Nanobody substitutions against an anti-sigma factor antagonist

The target is an anti-sigma factor antagonist from Phycisphaerae: MNDRTPLKVTTSDHDGARVLHPQGEIGYQEAPEFRTFVRAAFDAKPRAVVVDLGGVAYMGTPGVATLVEGLQISKRVGIPLVVAAMNDRVRAIFEIARLHTVFKIAASVDEAVKP

The starting nanobody, numbered sequentially along its chain: QVQLVESGGGLVQPGGSLRLSCAASGSISDFNINGWYRQAPGKQRELVAHILLLDFAIYADSVKGRFTISRDNAKNTVYLQMNSLKPEDTAVYYCNEIVFENLDDRGRPPYGEESWGQGTQVTVSS

The predicted pose of the binder on its target:
């Protein structure tokens, strides 16, 4: 059995924005489930989709790829995607992959949900 | 260690088309992030297009609808198709590549190396 804590994803709504709260780590094993939550968030047709990374201690390249898939959906359907509350480790991955130039990034969920 | 060679630049009339190529040599990677940038005389280098993970493409507003970035991973080549060219597209065009490994090792930061080509001139003039 895998020693890692299973991914838990909860959702909340703030003024029409749909917020995903993944908790744990998002690597190869977790990415398929996380993708399902991201797609469902966009299917709800909110004002914006916010991914709260504050509970995410680690994100491997498959997890980052899932966020890029979300950005593709965001552009296709016209619903903004905001990533929020990244720790320094996850932010470093974004910067190496140049994703900080294309994602809307907020320091907190409160900032991310503002219209 | 990756060497990038641009080609396909030249002189073209307004409304014309050019296709730039960026061939990589010596590159070994599970992931590549590629981009095209341009620099006109007296101006800062600016992004034209990025092609990211999963071939997600991002364009500068000034080129949306006219330029298309693509890549052929089997040939290690990135392309920029430029249609409806305007005099303000005149610049030296540079390709770049970030090569990094996915290290699913929680104890190690990801590693990446950025490389730039030498540039190819595009001139749009009557």
């Amino acid at each position: 059995m895998n020693d890692r804590t299973p991914l838990k994803v909860t959702t909340s709504d703030h003024d029409g924005a749909r917020v995903l709260h993944p908790q744990g780590e998002i690597g190869y094993q977790e990415a398929p489930e996380f993708r399902t939550f991201v797609r469902a968030a966009f299917d709800a047709k909110p004002r914006a989709v916010v991914v709260d990374l504050g509970g995410v201690a680690y994100m491997g390249t498959p997890g980052v790829a899932t966020l890029v898939e979300g950005l593709q959906i965001s552009k296709r359907v016209g619903i903004p995607l905001v990533v929020a509350a990244m720790n320094d480790r996850v932010r470093a991955i974004f910067e190496i992959a140049r994703l900080h130039t294309v994602f809307k990034i907020a320091a907190s969920v409160d900032e991310a949900v503002k219209p | 260690q990756v060497q990038l060679v641009e080609s396909g630049g030249g002189l073209v009339q307004p409304g014309g088309s050019l296709r730039l190529s960026c061939a990589a040599s010596g590159s070994i990677s599970d992931f590549n992030i590629n981009g095209w940038y341009r620099q006109a005389p007296g101006k800062q280098r600016e992004l034209v297009a990025h092609i990211l993970l999963l071939d997600f493409a991002i364009y500068a507003d000034s080129v949306k609808g006219r330029f298309t970035i693509s890549r052929d991973n089997a040939k290690n080549t990135v392309y920029l198709q430029m249609n409806s060219l305007k005099p303000e597209d005149t610049a030296v065009y540079y390709c770049n590549e970030i090569v990094f490994e996915n290290l699913d090792d929680r104890g190690r930061p990801p590693y990446g190396e950025e490389s730039w080509g030498q540039g190819t001139q595009v001139t749009v003039s009557s």

All structures and effects on binding are a model's predictions, not measurements.

In which direction, if any, does D104W/P110F move binding?

Prediction: Neither way, and the starting design stays. In CDR3, D104 only grazes the target, whereas W104 lies against target Y28 and forms a backbone hydrogen bond to target R4. F110 keeps the proline's contact with target I93 but trades I96 for T61. The larger rings bring no net benefit.

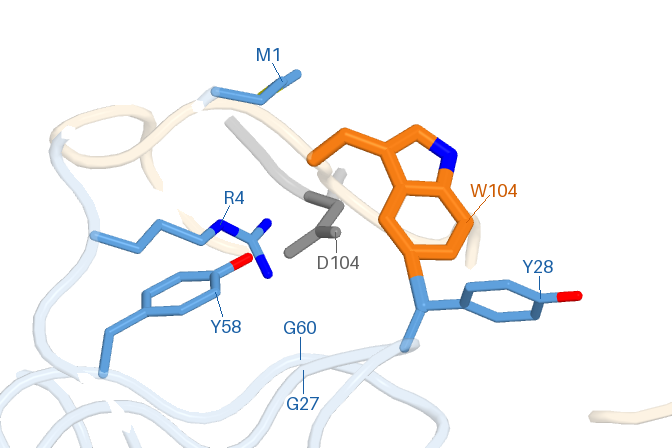
D104W near target R4 and Y28, with the old side chain gray, the new one orange and target residues blue. Each close-up shows one of several predicted models, with close polar atoms joined by dashes; only those that persist from model to model count as bonds in the text.

Does the I33Y/F56W/P110W/E114W mutant lose affinity for the target?

Prediction: Yes, and it is dropped. Originally, binder I33 in CDR1 touches target A97, F56 in CDR2 meets target L71, Q72 and K75, and E114 in CDR3 forms a salt bridge with target R98. The mutant cannot be placed reliably. Crowding by large rings or loss of the charge pair could be responsible.

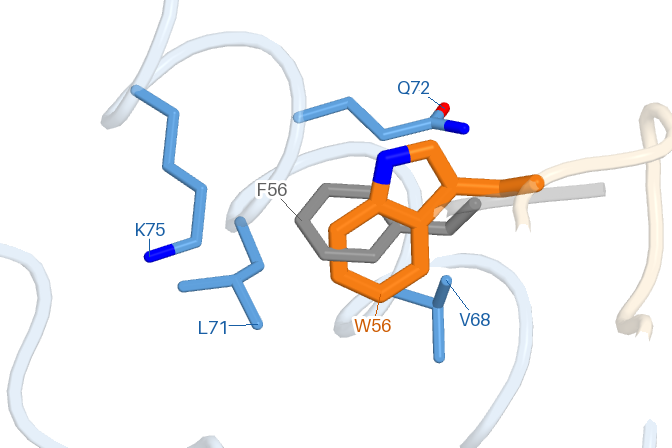
F56W with target V68, L71, Q72 and K75.

How does I98R/D105K/P110V/E114Y look for binding?

Prediction: Poor; binding deteriorates and the starting design stays. The model finds no dependable arrangement. These CDR3 changes put an arginine where binder I98 touched target R98, remove that target residue's acidic partner, and add a lysine near target R89. Charge repulsion is plausible, though shortening the reach of or reshaping the loop at P110 may also matter.

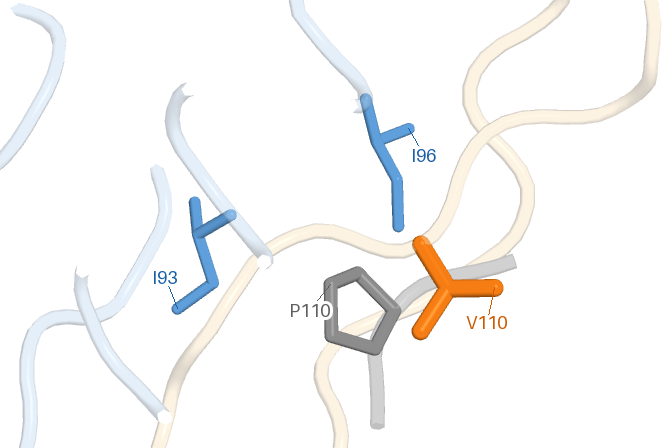
P110V, laid onto the earlier design's pose, with target I93 and I96.

Imagine a version differing from the best design so far only by N102D/R106P. How does its affinity compare?

Prediction: Higher, and both CDR3 substitutions are carried forward. Binder R106 had a salt bridge with target E25 but sat near the like-charged target R4. Proline gives up both, still rests against target Y58, and makes a backbone hydrogen bond to target R89. Binder D102 shifts from the edge of target T61 toward R89, which D105 and P110 now also engage. A less positive, stiffer loop may settle better around this arginine.

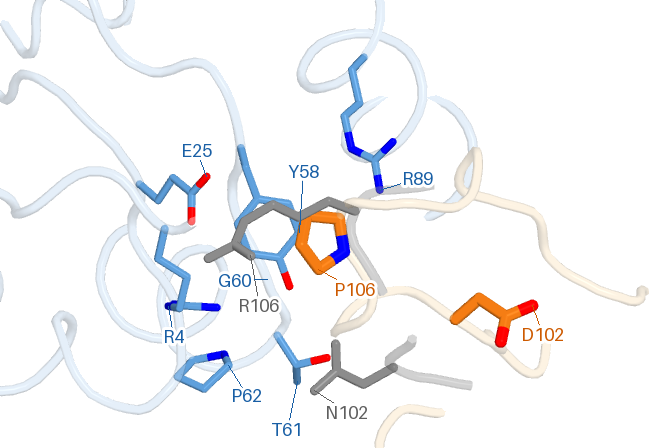
R106P and N102D with target R4, E25, Y58, T61 and R89.

Which way, if any, does I33T/L53D/F100L/R108Y shift binding?

Prediction: Sharply downward, so it is discarded. Beforehand, binder L53 in CDR2 covers target V64 and V68, F100 in CDR3 covers target I96 and A97, and R108 has a backbone hydrogen bond to target R89. No trustworthy complex emerges. Burying aspartate against valines is a likely cost, but no substitution is tested alone.

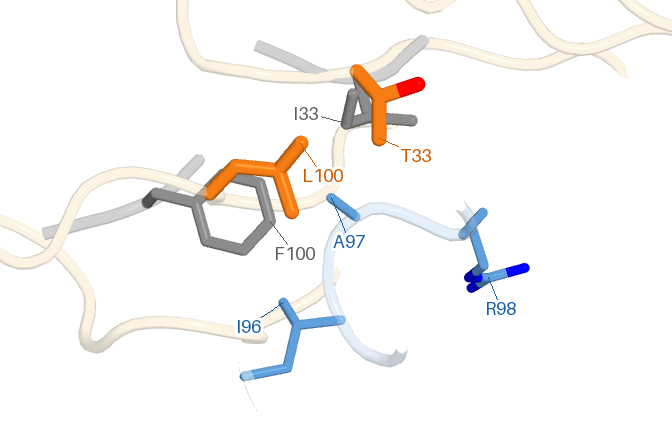
F100L and I33T, laid onto the earlier design's pose, with target I96, A97 and R98.

Does I33R/L54Y cost the binder affinity?

Prediction: Yes, a great deal, and it is not kept. Binder L54 in CDR2 had nestled against target V68, E69 and Q72, where tyrosine may be too large. Arginine at binder position 33 would bring a long, charged chain to target A97, next to R98. The mutant's placement is too uncertain to test either idea.

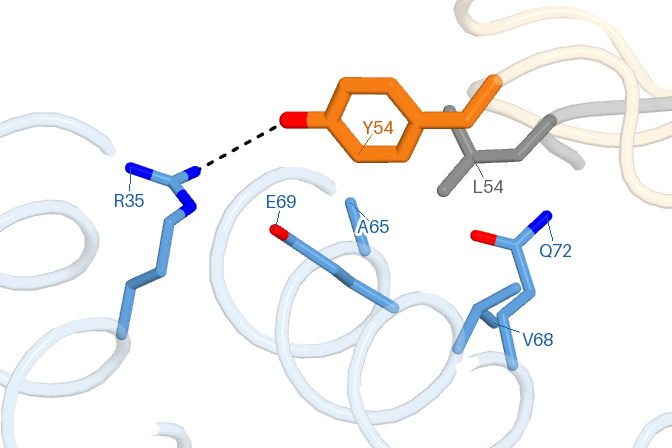
L54Y with target A65, V68, E69 and Q72.

What is the binding outlook for I33R/L53Y?

Prediction: Very poor; binding falls steeply and the mutant is set aside. The model again cannot position the binder with confidence. Sharing I33R with the previous mutant makes that arginine a suspect, although tyrosine could also fit badly where leucine met target V64 and V68.

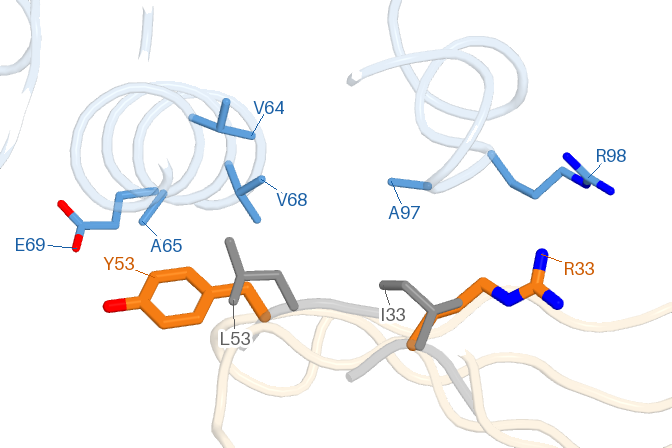
L53Y and I33R with target V64, V68, A97 and R98.

Suppose the best design so far receives only F56L/F100I. How does its affinity compare?

Prediction: Higher, and this becomes the best design so far. Binder L56 retains target V102 while letting go of L71 and K75. Binder I100 covers target I96 and A97 as phenylalanine did. Added contacts do not explain the gain; smaller aliphatic side chains may simply fit these helices more comfortably.

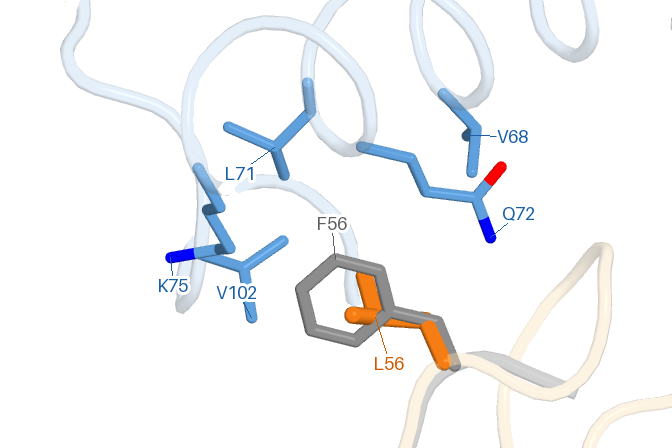
F56L with target L71, K75 and V102.

What direction, if any, does binding take with I33L/L53W/L56Y/G107L?

Prediction: Downward, so the mutant is left behind. Binder L33 still touches target A97. W53 exchanges target A65 and V68 for T61 and A97, Y56 reaches out to target L71 and Q72, and L107 in CDR3 finds no lasting partner. The rings reach new surface, but perhaps at the expense of a snug CDR2 fit.

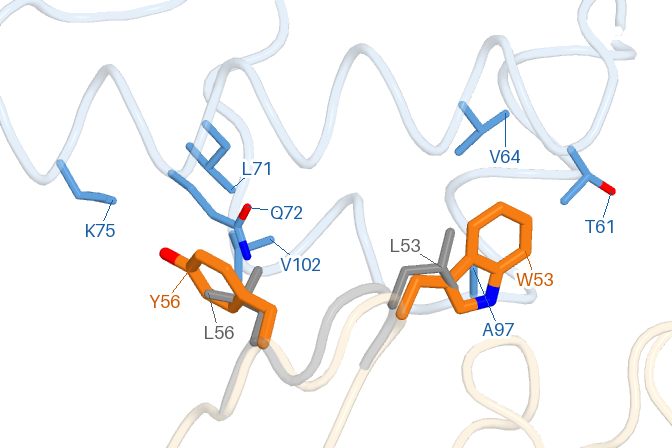
L53W and L56Y with target T61, V64, L71, Q72, A97 and V102.

Is affinity lost with I58V/D104P?

Prediction: No, it is preserved, and the best design so far stands. In CDR2, valine touches target V102 as isoleucine did. Proline loses the aspartate's faint contacts with target R4 and Y58, while binder P110 picks up target A92. These small adjustments apparently matter little.

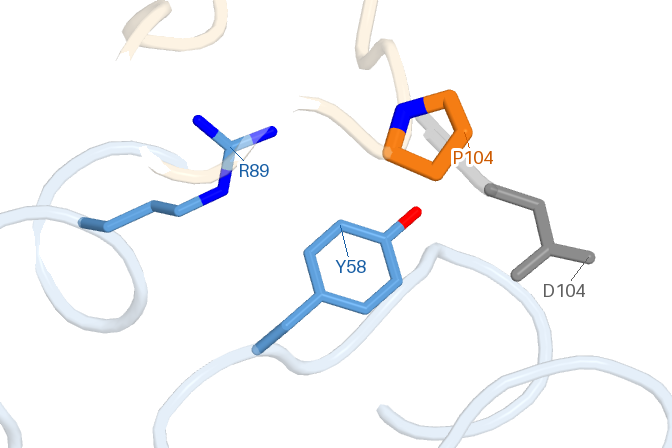
D104P, with the old binder laid onto the new pose, near target Y58 and R89.

How does L52N/G107D look for binding?

Prediction: Unremarkable, with binding about unchanged, and it is not adopted. Binder L52 in CDR2 lay against target R98 and V102; asparagine instead hydrogen-bonds to the backbone of target A97 and touches L99. The new bond may offset nonpolar contacts lost here and at binder L53 and L56. Binder D107 has no consistent partner.

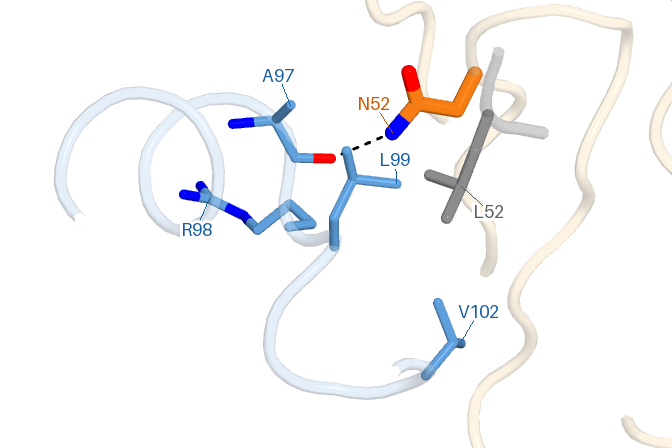
L52N with target A97, R98, L99 and V102.

Picture the best design so far with only I98G/R108W added. How does its affinity compare?

Prediction: Much lower, and the mutant is rejected. No reliable pose is found. Binder I98 only skims target I96 and R98, so glycine may do harm by loosening the base of CDR3. Alternatively, tryptophan may disturb the backbone hydrogen bond between binder position 108 and target R89.

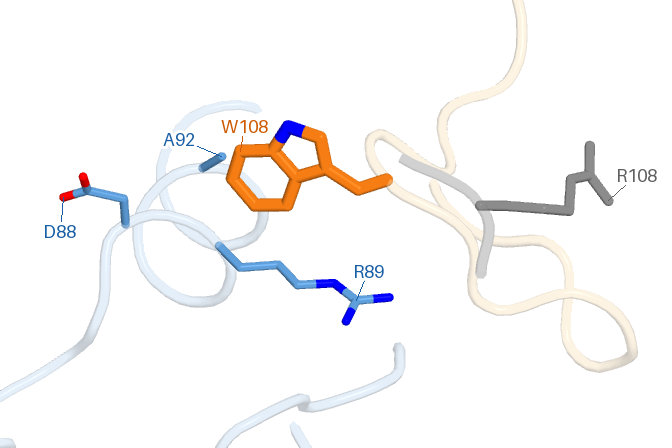
R108W with target D88, R89 and A92.

Does I33V/P109Y move binding up, down or neither?

Prediction: Up, and both substitutions are kept. Binder V33 holds on to target A97 and adds R98. In CDR3, P109 hardly reached target R89, whereas tyrosine lies against R89 and A92 and hydrogen-bonds to the backbone of target D88. The helix here seems to welcome a ring with a polar tip, though valine may share the credit.

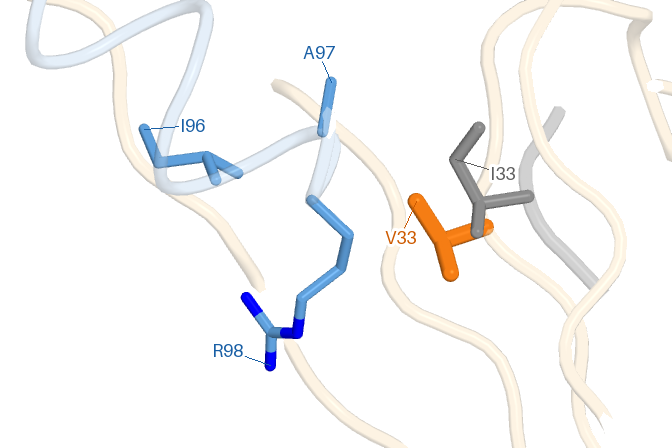
I33V with target I96, A97 and R98.

Does the F31I/L52Q mutant give up affinity?

Prediction: Yes, so it goes no further. Binder F31 in CDR1 spanned target T61, V64 and I93, but isoleucine only brushes T61. Q52 loses the leucine's hold on target R98 and V102 without the hydrogen bond that asparagine made. Thinner packing probably outweighs new contacts elsewhere.

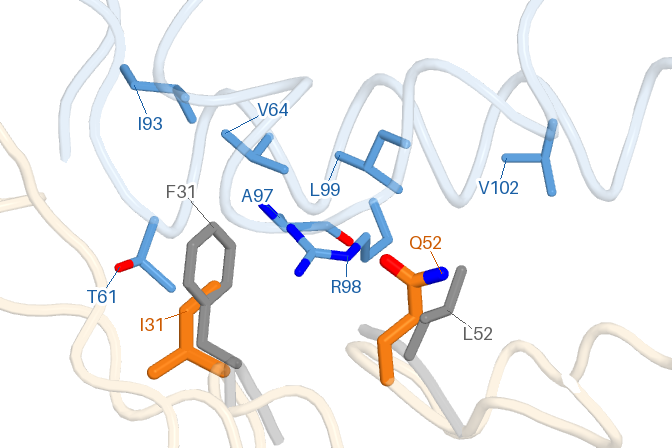
L52Q and F31I with target T61, V64, I93, R98 and V102.

What are the binding prospects for L53I/I58V/L103A/G107N?

Prediction: Promising; binding improves and the set is retained. Binder I53 keeps target A65 and V68 and swaps V64 for L99. A103 in CDR3 still touches target I93 but gives up T61 and a backbone hydrogen bond to R89. Binder V58 eases away from target V102, N107 has no regular contact, and F31 loses target V64 and I93. Isoleucine may fit better, but the contacts do not clearly explain the gain.

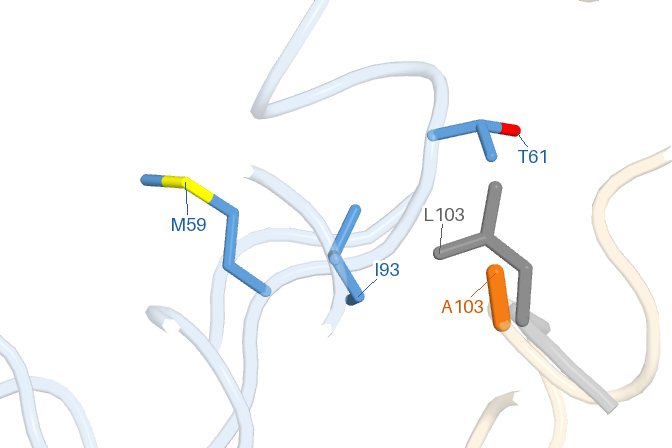
L103A with target M59, T61 and I93.

This last mutant is the best overall, predicted to bind far better than the start: QVQLVESGGGLVQPGGSLRLSCAASGSISDFNVNGWYRQAPGKQRELVAHILILDLAVYADSVKGRFTISRDNAKNTVYLQMNSLKPEDTAVYYCNEIVIEDADDPNRYPYGEESWGQGTQVTVSS

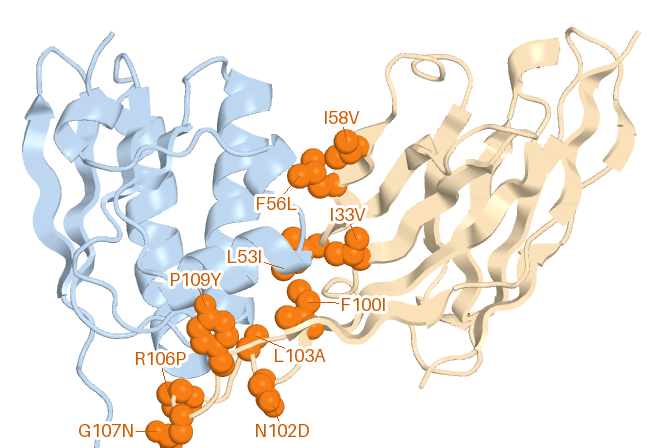
The final complex, with the target pale blue, the binder pale orange and side chains that differ from the start as orange spheres.

On the helical surface formed by target A65, V68, I96, A97, L99 and V102, the predictions favor modest aliphatic side chains: binder V33, I53, L54, L56 and I100. They also favor keeping binder F31 against target T61, and H50 and L52 against target R98, although asparagine is tolerated at 52.

Around target R89, the favored CDR3 offers backbone hydrogen bonds from D102, D105 and R108, with Y109 and P110 lying against the arginine. Binder P106 rests on target Y58, A103 touches target I93, and D104 hydrogen-bonds to target Y58 and T61, though it was replaceable in earlier designs.

The predictions argue against bulky or charged replacements at binder positions 33 and 53, larger rings at 54 and 56, and replacing I98 or R108. These warnings all come from combined substitutions, so they are less certain for any single position.